Interviewer: How does an antibody grip a largely helical surface where greasy side chains lie among charges of both signs? That is the problem posed by this putative COMM domain-containing protein from Ixodes.

The target is: MEARSARILGGRPLEPVLADMRVLNKLSDDQFAELTDLALRFLVSKDWAALAEAVDAFAARHGANAALLRPCSKSLVLLAAEALRQNLGSAQVRRDLGSLSLDAAKAATLAERWAAAYSSRGARPNQLLDAQWKFGLTVASSEHELKSSFVQLKLCIEDRSAGDAPRDVHVEMSLPQFYSLCHEMEQAKRTLQSLHGS

The starting antibody Fv is: VH: EVQLVESGGGLVQPGGSLRLSCAASGFFLRRYNMHWVRQAPGKGLEWVAYIISYSDYAYYADSVKGRFTISADTSKNTAYLQMNSLRAEDTAVYYCARGLFPYYYFLTGMAYWGQGTLVTVSS VL: DIQMTQSPSSLSASVGDRVTITCRASQSIDNDLAWYQQKPGKAPKLLIYSASSLQSGVPSRFSGSRSGTDFTLTISSLQPEDFATYYCQQSNLFGPPTFGQGTKVEIK

Folding the sequences together gives this model.
């Protein structure tokens, strides 16, 4: 019952995440820490193919089942990304992971590694250097609605976690989400302009 | 009622191919893991492959890796085993089986089984 | 790969006998072990999962236990319908699933 209220779950289905947590609990604490560090490198890019390759190598090194660990690693990335999106503190992340049945030591490790890598980012945001976008139309999908509009953004940012080196971030969003983003940016611009005359 | 019905078995020459089907009813395939297990005549059970239907990840026994491909088509509620480069030692009854609980898979066992389909590889 | 050594390969018993079958894993597998019953010409039937949990619809005369890497299936009072071949199967994270060689339980 408590697991359904975990904030880091977001809108994701509970039962696949619980299954992934049970698999992760079978790793040693050291193996879990290694997998966590490797998975967190993909938190922003969400390059699932590259993550899968890294997990296959991890599985080979430890004699583990890659087919089970691949979805687990994706769950780690998505849970950590939701924690970042909501700007959760490490204590809340740790409690939410425990409510999802992750072992206490492993929950502590993930929360600490996530906070060390990303918590300071929340207080000191990356610098946006450039933005590009294009519009698209989804004509068909395997499950639902045809003819959806979308926007693909390419954000060039100064990545503080990588020694301030520029990198590109690719984001896809619905057209309404894009308009909402533009509105919020314009409001922020007006706020900044009003402050400079004081 | 949960049911699994295998089909596609038959006689094939060494080096040939077959595609086995496992038609599922009474549950949604995408919520469960699905397995193929084989039994050579007069011999014990040998696990062949499984697929995690909700994530599409698959795992194979070393004896079939690179030759067999397990897949699932959730729109048809059917799992498949594509068997290529068949050898005489692949001769067996092939069972499909479903994991016990949704999302709690290979760590708990295979609760539901089909009746099997015979594959004979000989010249 | 994790090897499951099952013993005995066969046994003869009378109705009412207490029967035990063992499987030894080549390494730790926690409780990731299942027991199956198979009758000739039929698919296997799950009896026990997670080493000791009884599957729904399986009679309570069947039980499973673990001591380290040794696992035991016990039939407390053998019935006529229990003459079959029994398999253990591990499903641990650290390797592909593997079966024991099987134990044939025959009428004496």
């Amino acid at each position: 019952m408590e697991a359904r209220s975990a904030r880091i779950l977001g809108g994701r289905p509970l039962e696949p995440v619980l299954a992934d947590m049970r698999v992760l609990n079978k790793l040693s604490d050291d193996q879990f820490a290694e997998l966590t560090d490797l998975a967190l490198r993909f938190l922003v890019s969400k390059d699932w193919a590259a993550l899968a390759e890294a997990v296959d190598a991890f599985a080979a090194r430890h004699g583990a089942n890659a087919a089970l660990l691949r979805p687990c690693s994706k769950s780690l990335v998505l849970l950590a990304a939701e924690a970042l999106r909501q700007n959760l503190g490490s204590a809340q992340v740790r409690r939410d992971l425990g409510s999802l049945s992750l072992d206490a030591a492993k929950a502590a490790t993930l929360a600490e590694r996530w906070a060390a890598a990303y918590s300071s980012r929340g207080a000191r945001p990356n610098q946006l250097l450039d933005a590009q976008w294009k519009f698209g139309l989804t004509v068909a999908s395997s499950e639902h609605e045809l003819k959806s509009s979308f926007v693909q953004l390419k954000l060039c940012i100064e990545d503080r976690s990588a020694g301030d080196a520029p990198r590109d971030v690719h984001v896809e969003m619905s057209l309404p989400q894009f308009y909402s983003l533009c509105h919020e940016m314009e409001q922020a611009k007006r706020t900044l302009q009003s402050l400079h005359g004081s | 009622e949960v049911q699994l019905v295998e089909s596609g078995g038959g006689l094939v020459q060494p080096g040939g191919s077959l595609r086995l089907s496992c038609a599922a009813s009474g549950f949604f395939l995408r919520r469960y893991n699905m397995h193929w297990v084989r039994q050579a005549p007069g011999k014990g059970l040998e696990w062949v492959a499984y697929i995690i239907s909700y994530s599409d990840y698959a795992y194979y026994a070393d004896s079939v890796k690179g030759r067999f491909t397990i897949s699932a088509d959730t729109s048809k509620n059917t799992a498949y085993l594509q068997m290529n480069s068949l050898r005489a030692e692949d001769t067996a009854v092939y069972y499909c089986a479903r994991g016990l609980f949704p999302y709690y898979y290979f760590l708990t066992g295979m609760a539901y089984w089909g009746q099997g389909t015979l594959v004979t590889v000989s010249s | 790969d994790i090897q499951m050594t099952q013993s005995p390969s066969s046994l003869s018993a009378s109705v009412g006998d207490r029967v035990t079958i063992t499987c030894r894993a080549s390494q730790s597998i926690d409780n990731d072990l299942a027991w199956y019953q198979q009758k000739p010409g039929k698919a296997p039937k799950l009896l026990i999962y997670s080493a000791s949990s009884l599957q729904s619809g399986v009679p309570s005369r069947f039980s499973g236990s673990r001591s380290g890497t040794d696992f035991t299936l016990t039939i407390s009072s053998l019935q006529p319908e229990d003459f079959a071949t029994y398999y253990c199967q591990q499903s641990n994270l650290f390797g592909p699933p593997t079966f024991g060689q099987g134990t044939k339980v025959e009428i004496k």

Designer: Every structure, and every gain, loss or tie, is calculated rather than measured. H: and L: mark the heavy and light chains, numbered sequentially, and unprefixed residues are the target's. Each candidate is built on and compared with the incumbent, the best design so far.

Interviewer: In CDR-L3, L:F94 rests against L27, Q31 and A64. How would you describe the impact of L:F94Y on binding?

Designer: Positive, by prediction, so it becomes the incumbent. Tyrosine loses L27 but hydrogen-bonds to Q31 and the K26 backbone, while L:L93 leaves V23. The added hydroxyl probably suits this partly polar spot.

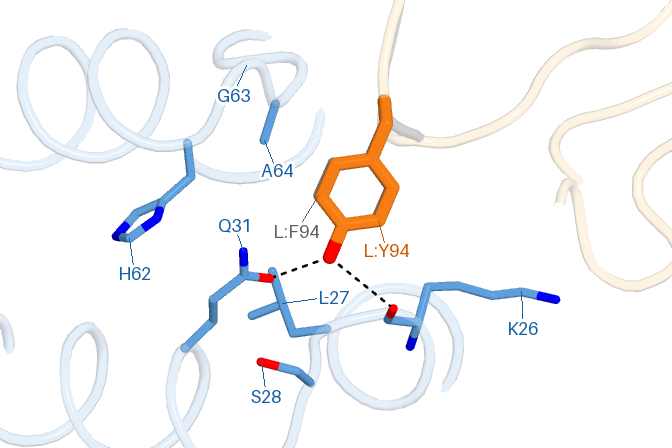
L:F94Y near K26, Q31 and A64, with the old side chain gray, the new one orange and target residues blue. Each close-up shows one of several predicted models, with close polar atoms joined by dashes; the text counts only contacts that most of the models share.

Interviewer: L:D30 in CDR-L1 forms a salt bridge with K26. Is L:D30Y a good idea or a bad one?

Designer: Bad; predicted binding drops sharply. The complex cannot be placed reliably, but replacing the lysine's negative partner with a bulky neutral ring is a plausible cause.

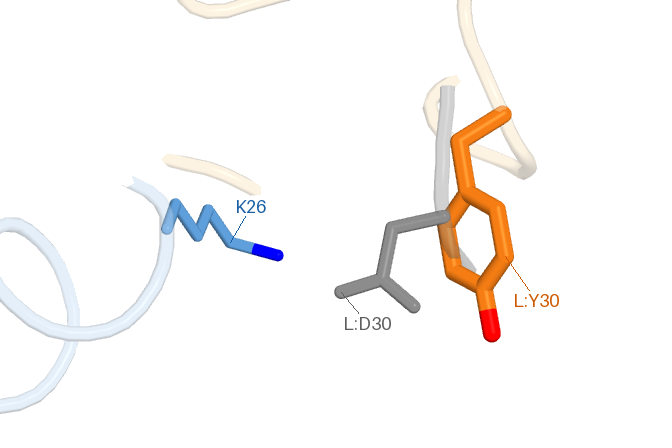
L:D30Y beside K26.

Interviewer: H:Y57 in CDR-H2 touches A67 and R70, and H:Y105 in CDR-H3 touches A19. Is H:Y57E+H:Y105V harmful or helpful?

Designer: Helpful, the prediction says, and both are kept. Glutamate retains those contacts, adds P71 and forms a salt bridge with R70, while valine meets L68. Nearby, H:S55 reaches P71, H:F106 reaches V23, and H:Y103 gains a backbone hydrogen bond with R22. Charge pairing and a compact hydrophobic fit could each contribute.

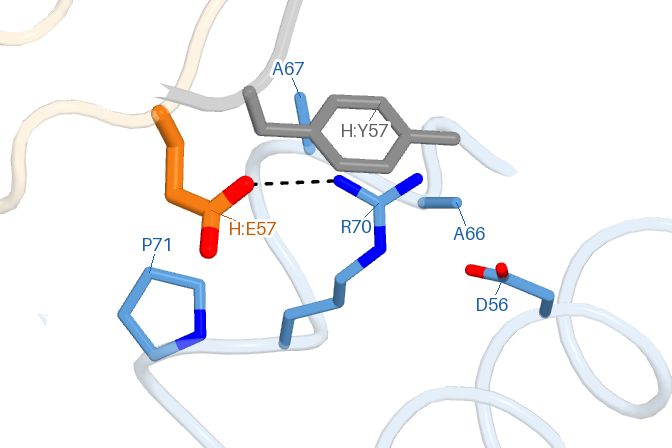
H:Y57E near A67, R70 and P71.

Interviewer: Besides that bond, H:Y103 in CDR-H3 lies against E15 and P16. Could you say whether H:Y103K is favourable?

Designer: No, it is predicted to be strongly unfavourable, and no dependable pose emerges. Lysine could in principle pair with E15, but it probably cannot replace a broad ring against proline.

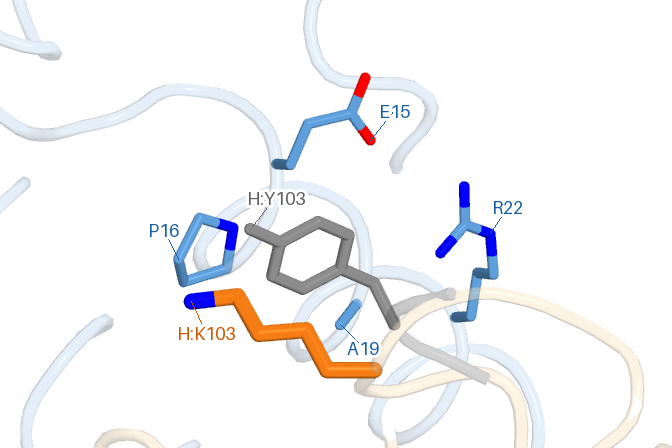
H:Y103K laid onto the earlier design's pose, near E15, P16 and R22.

Interviewer: H:I52 in CDR-H2 grazes A67 and L68, while H:Y104 leans on R22. What is the impact of H:I52E+H:Y104H?

Designer: Heavily negative in the model, with the binding arrangement uncertain. A charge beside nonpolar residues may be costly, as may a smaller ring against arginine. Neither can be singled out.

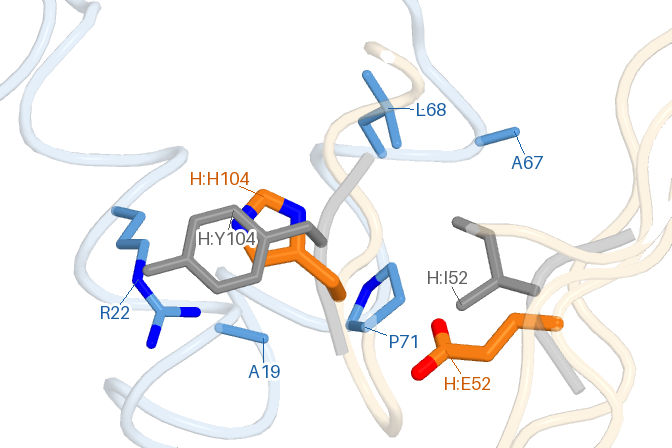
H:I52E+H:Y104H with A19, R22, A67 and L68.

Interviewer: H:V105 sits against L68. H:V105M: good idea or bad?

Designer: Bad; expected affinity falls. Methionine still reaches L68, but H:Y103 loses its backbone bond with R22. A longer side chain may nudge the loop out of position.

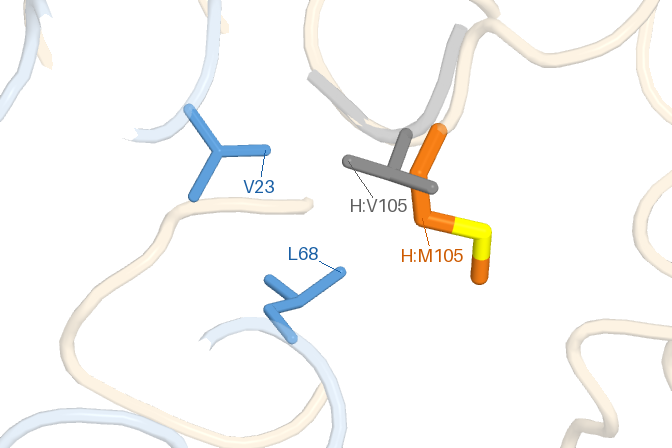
H:V105M near V23 and L68.

Interviewer: H:S55 in CDR-H2 touches P71, and L:D30 pairs with K26. Does H:S55G+L:D30N harm or help?

Designer: It harms predicted binding badly, leaving no trustworthy pose. Asparagine keeps aspartate's shape without its charge, so this fits the tyrosine result at L:30. But glycine also removes a contact and may loosen its loop, so the cause stays open.

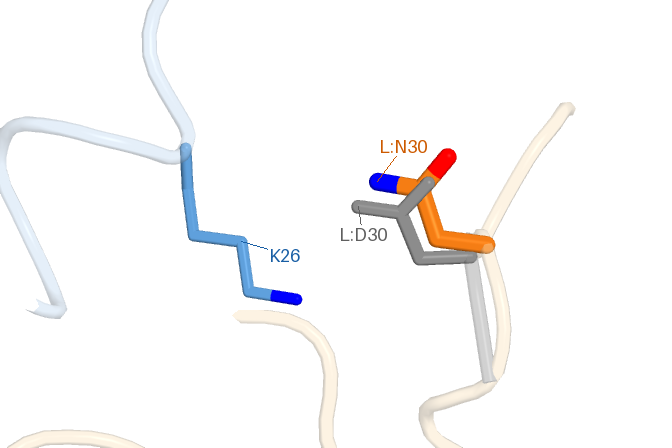
L:D30N laid onto the earlier design's pose, beside K26.

Interviewer: H:A58 in CDR-H2 only brushes A67. Is H:A58Y a favourable change?

Designer: Yes, it is computed to be favourable, and it joins the incumbent. Tyrosine hardly touches A67 either, while H:Y54 loses P16 and H:Y59 loses A67. The contacts do not explain this gain.

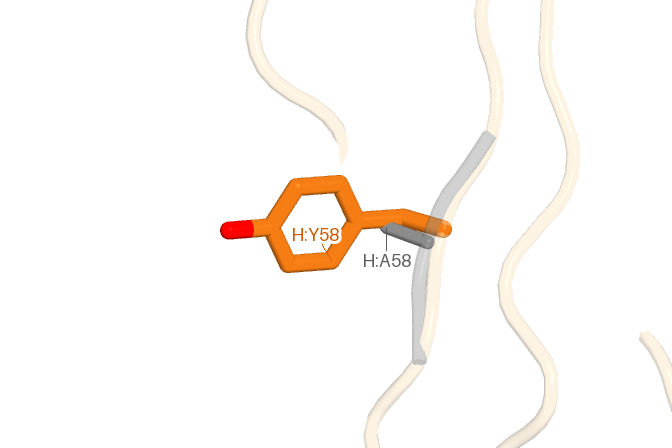
H:A58Y, with no target residue close enough to draw.

Interviewer: H:F106 in CDR-H3 nestles against V23, K26 and L68. How does H:F106L affect binding?

Designer: Negligibly, by prediction, so the incumbent stays. Leucine only skims L68, while L:Y94 gains packing against Q31. An aromatic ring seems dispensable here.

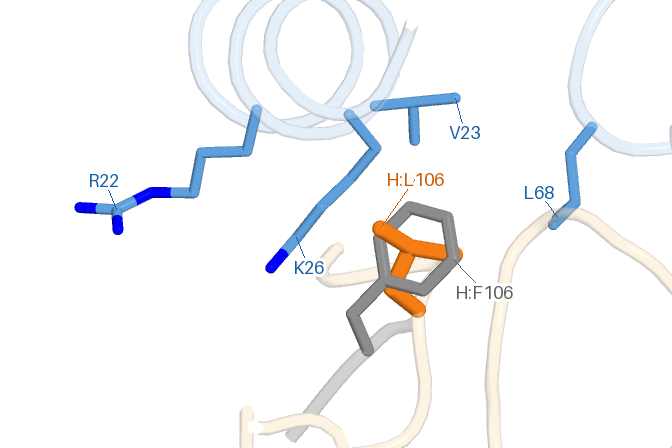
H:F106L among R22, V23, K26 and L68.

Interviewer: H:Y54 in CDR-H2 now rests on A19. Is H:Y54Q a good idea or a bad one?

Designer: Bad; modelled binding weakens. Glutamine just grazes P16, H:Y104 takes up contact with A19, and the backbone bond between H:Y103 and R22 disappears. A ring probably covers this small nonpolar patch better than a flexible amide.

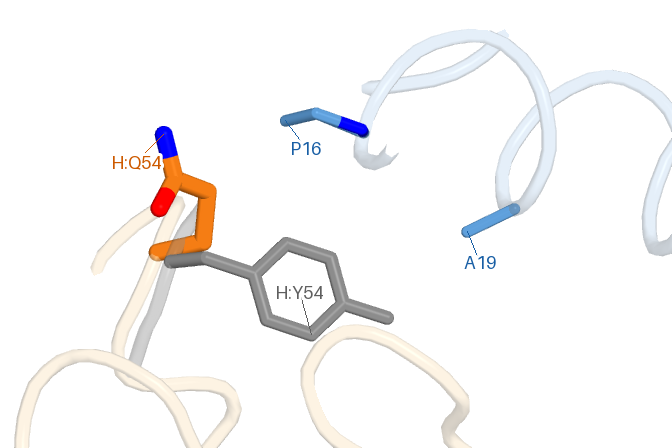
H:Y54Q near P16 and A19.

Interviewer: H:F28 in CDR-H1 has no lasting target contact, H:S55 touches P71, and H:F106 meets V23, K26 and L68. Is H:F28T+H:S55D+H:F106L harmful or helpful?

Designer: Helpful, as modelled, and all three carry forward. Threonine stays off the target, aspartate keeps P71 despite approaching the like-charged D20, and leucine holds phenylalanine's contacts. H:R31 gains a salt bridge with E15, H:Y54 moves from A19 to P16, and H:Y104 gains A19, though the H:Y103 backbone bond goes. That resettling may explain the gain. H:F106L alone was neutral, and neither other replacement is isolated.

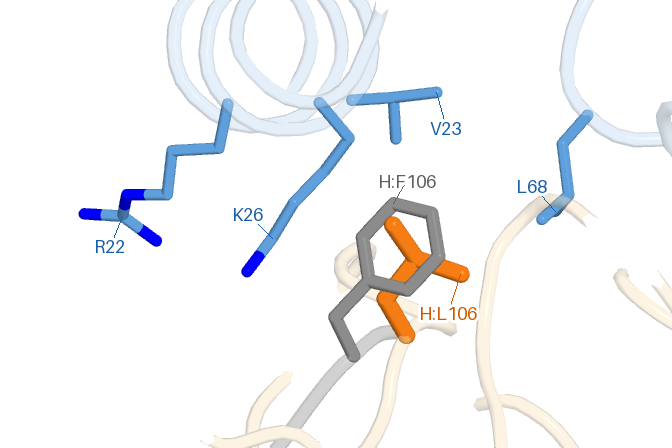
H:F106L in this combination, with R22, V23, K26 and L68.

Interviewer: So H:D55 touches P71 and sits near D20. Would H:D55M be favourable?

Designer: No, the predicted loss is large. Methionine keeps P71 and removes the apparent repulsion, so the contacts don't account for it. Perhaps this loop position prefers a short polar residue such as serine or aspartate.

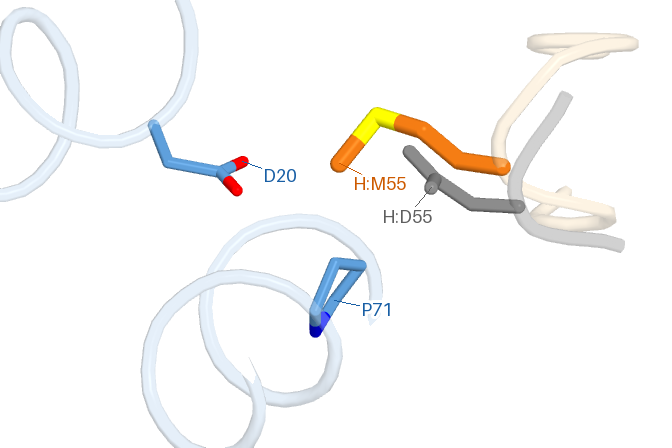
H:D55M near D20 and P71.

Interviewer: H:S53 in CDR-H2 makes no persistent contact with the target. What impact does H:S53P have?

Designer: A negligible one in the calculation, and it is not kept. Proline stays clear of the target too, and the loop apparently tolerates its rigidity.

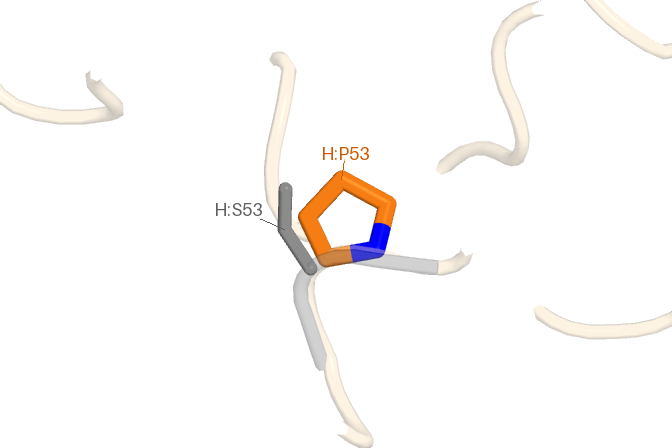
H:S53P, with no target residue near enough to show.

Interviewer: H:Y59 in CDR-H2 lies against N65. H:Y59R: good idea or bad?

Designer: Bad; predicted affinity falls steeply. Arginine still touches N65, so the contacts alone give no answer. It may fit less well than a flat ring, and it brings a charge with no evident partner.

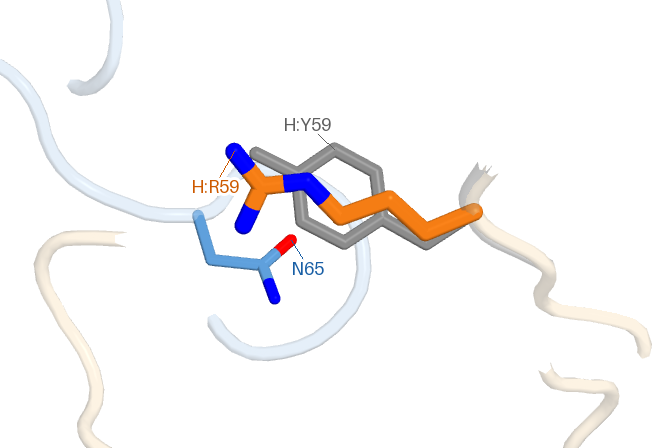
H:Y59R beside N65.

Interviewer: H:E57 touches A67 and P71 and bridges to R70. In CDR-L3, L:L93 contacts K26, L27, A64, L68 and L69, and its backbone hydrogen-bonds with that of N65. Does H:E57Y+L:L93V harm or help?

Designer: It does great harm to predicted binding, and the pose becomes unreliable. Tyrosine gives up the salt bridge, and valine may be too short for the hydrophobic pocket. Earlier designs accommodate H:Y57, which casts suspicion on valine without proving it responsible.

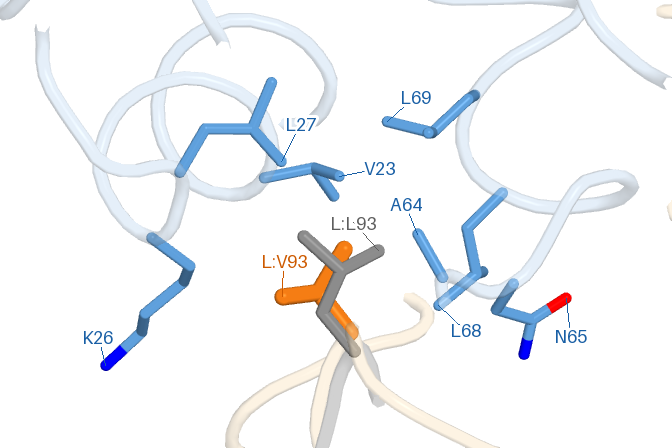
L:L93V among K26, L27, A64, N65, L68 and L69.

Interviewer: Which design comes out best overall?

Designer: The one carrying H:F28T+H:S55D+H:Y57E+H:A58Y+H:Y105V+H:F106L+L:F94Y. It is predicted to bind far better than the start, with a confidently modelled interface.

Its sequence is: VH: EVQLVESGGGLVQPGGSLRLSCAASGFTLRRYNMHWVRQAPGKGLEWVAYIISYDDEYYYADSVKGRFTISADTSKNTAYLQMNSLRAEDTAVYYCARGLFPYYVLLTGMAYWGQGTLVTVSS VL: DIQMTQSPSSLSASVGDRVTITCRASQSIDNDLAWYQQKPGKAPKLLIYSASSLQSGVPSRFSGSRSGTDFTLTISSLQPEDFATYYCQQSNLYGPPTFGQGTKVEIK

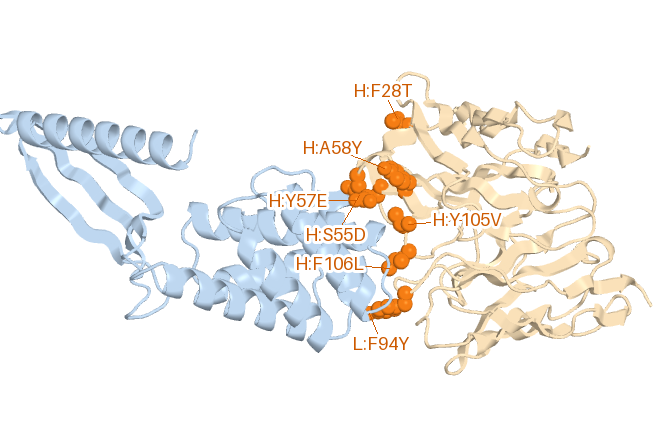
The whole final complex, with the target pale blue, the binder pale orange and side chains that differ from the start as orange spheres.

Interviewer: What does this target want from a binder?

Designer: The predictions favour aliphatic side chains over the hydrophobic patch around L68: leucine at L:93, compact valine at H:105, and leucine or phenylalanine at H:106. Around that patch they favour matched charges, with L:D30 and L:D32 at K26, H:E57 at R70 and H:R31 at E15, although only L:D30 is varied alone.

They also favour tyrosines: H:Y54 and H:Y103 against P16, H:Y104 against R22, and H:Y59 and the hydrogen-bonding H:Y50 at N65. L:Y94 adds a hydrogen bond to Q31, while H:Y58 helps for reasons unclear.

They argue against giving up the acid at L:30, trading the rings at H:54, H:59 or H:103 for flexible polar or positive side chains, and putting methionine at H:55 or H:105.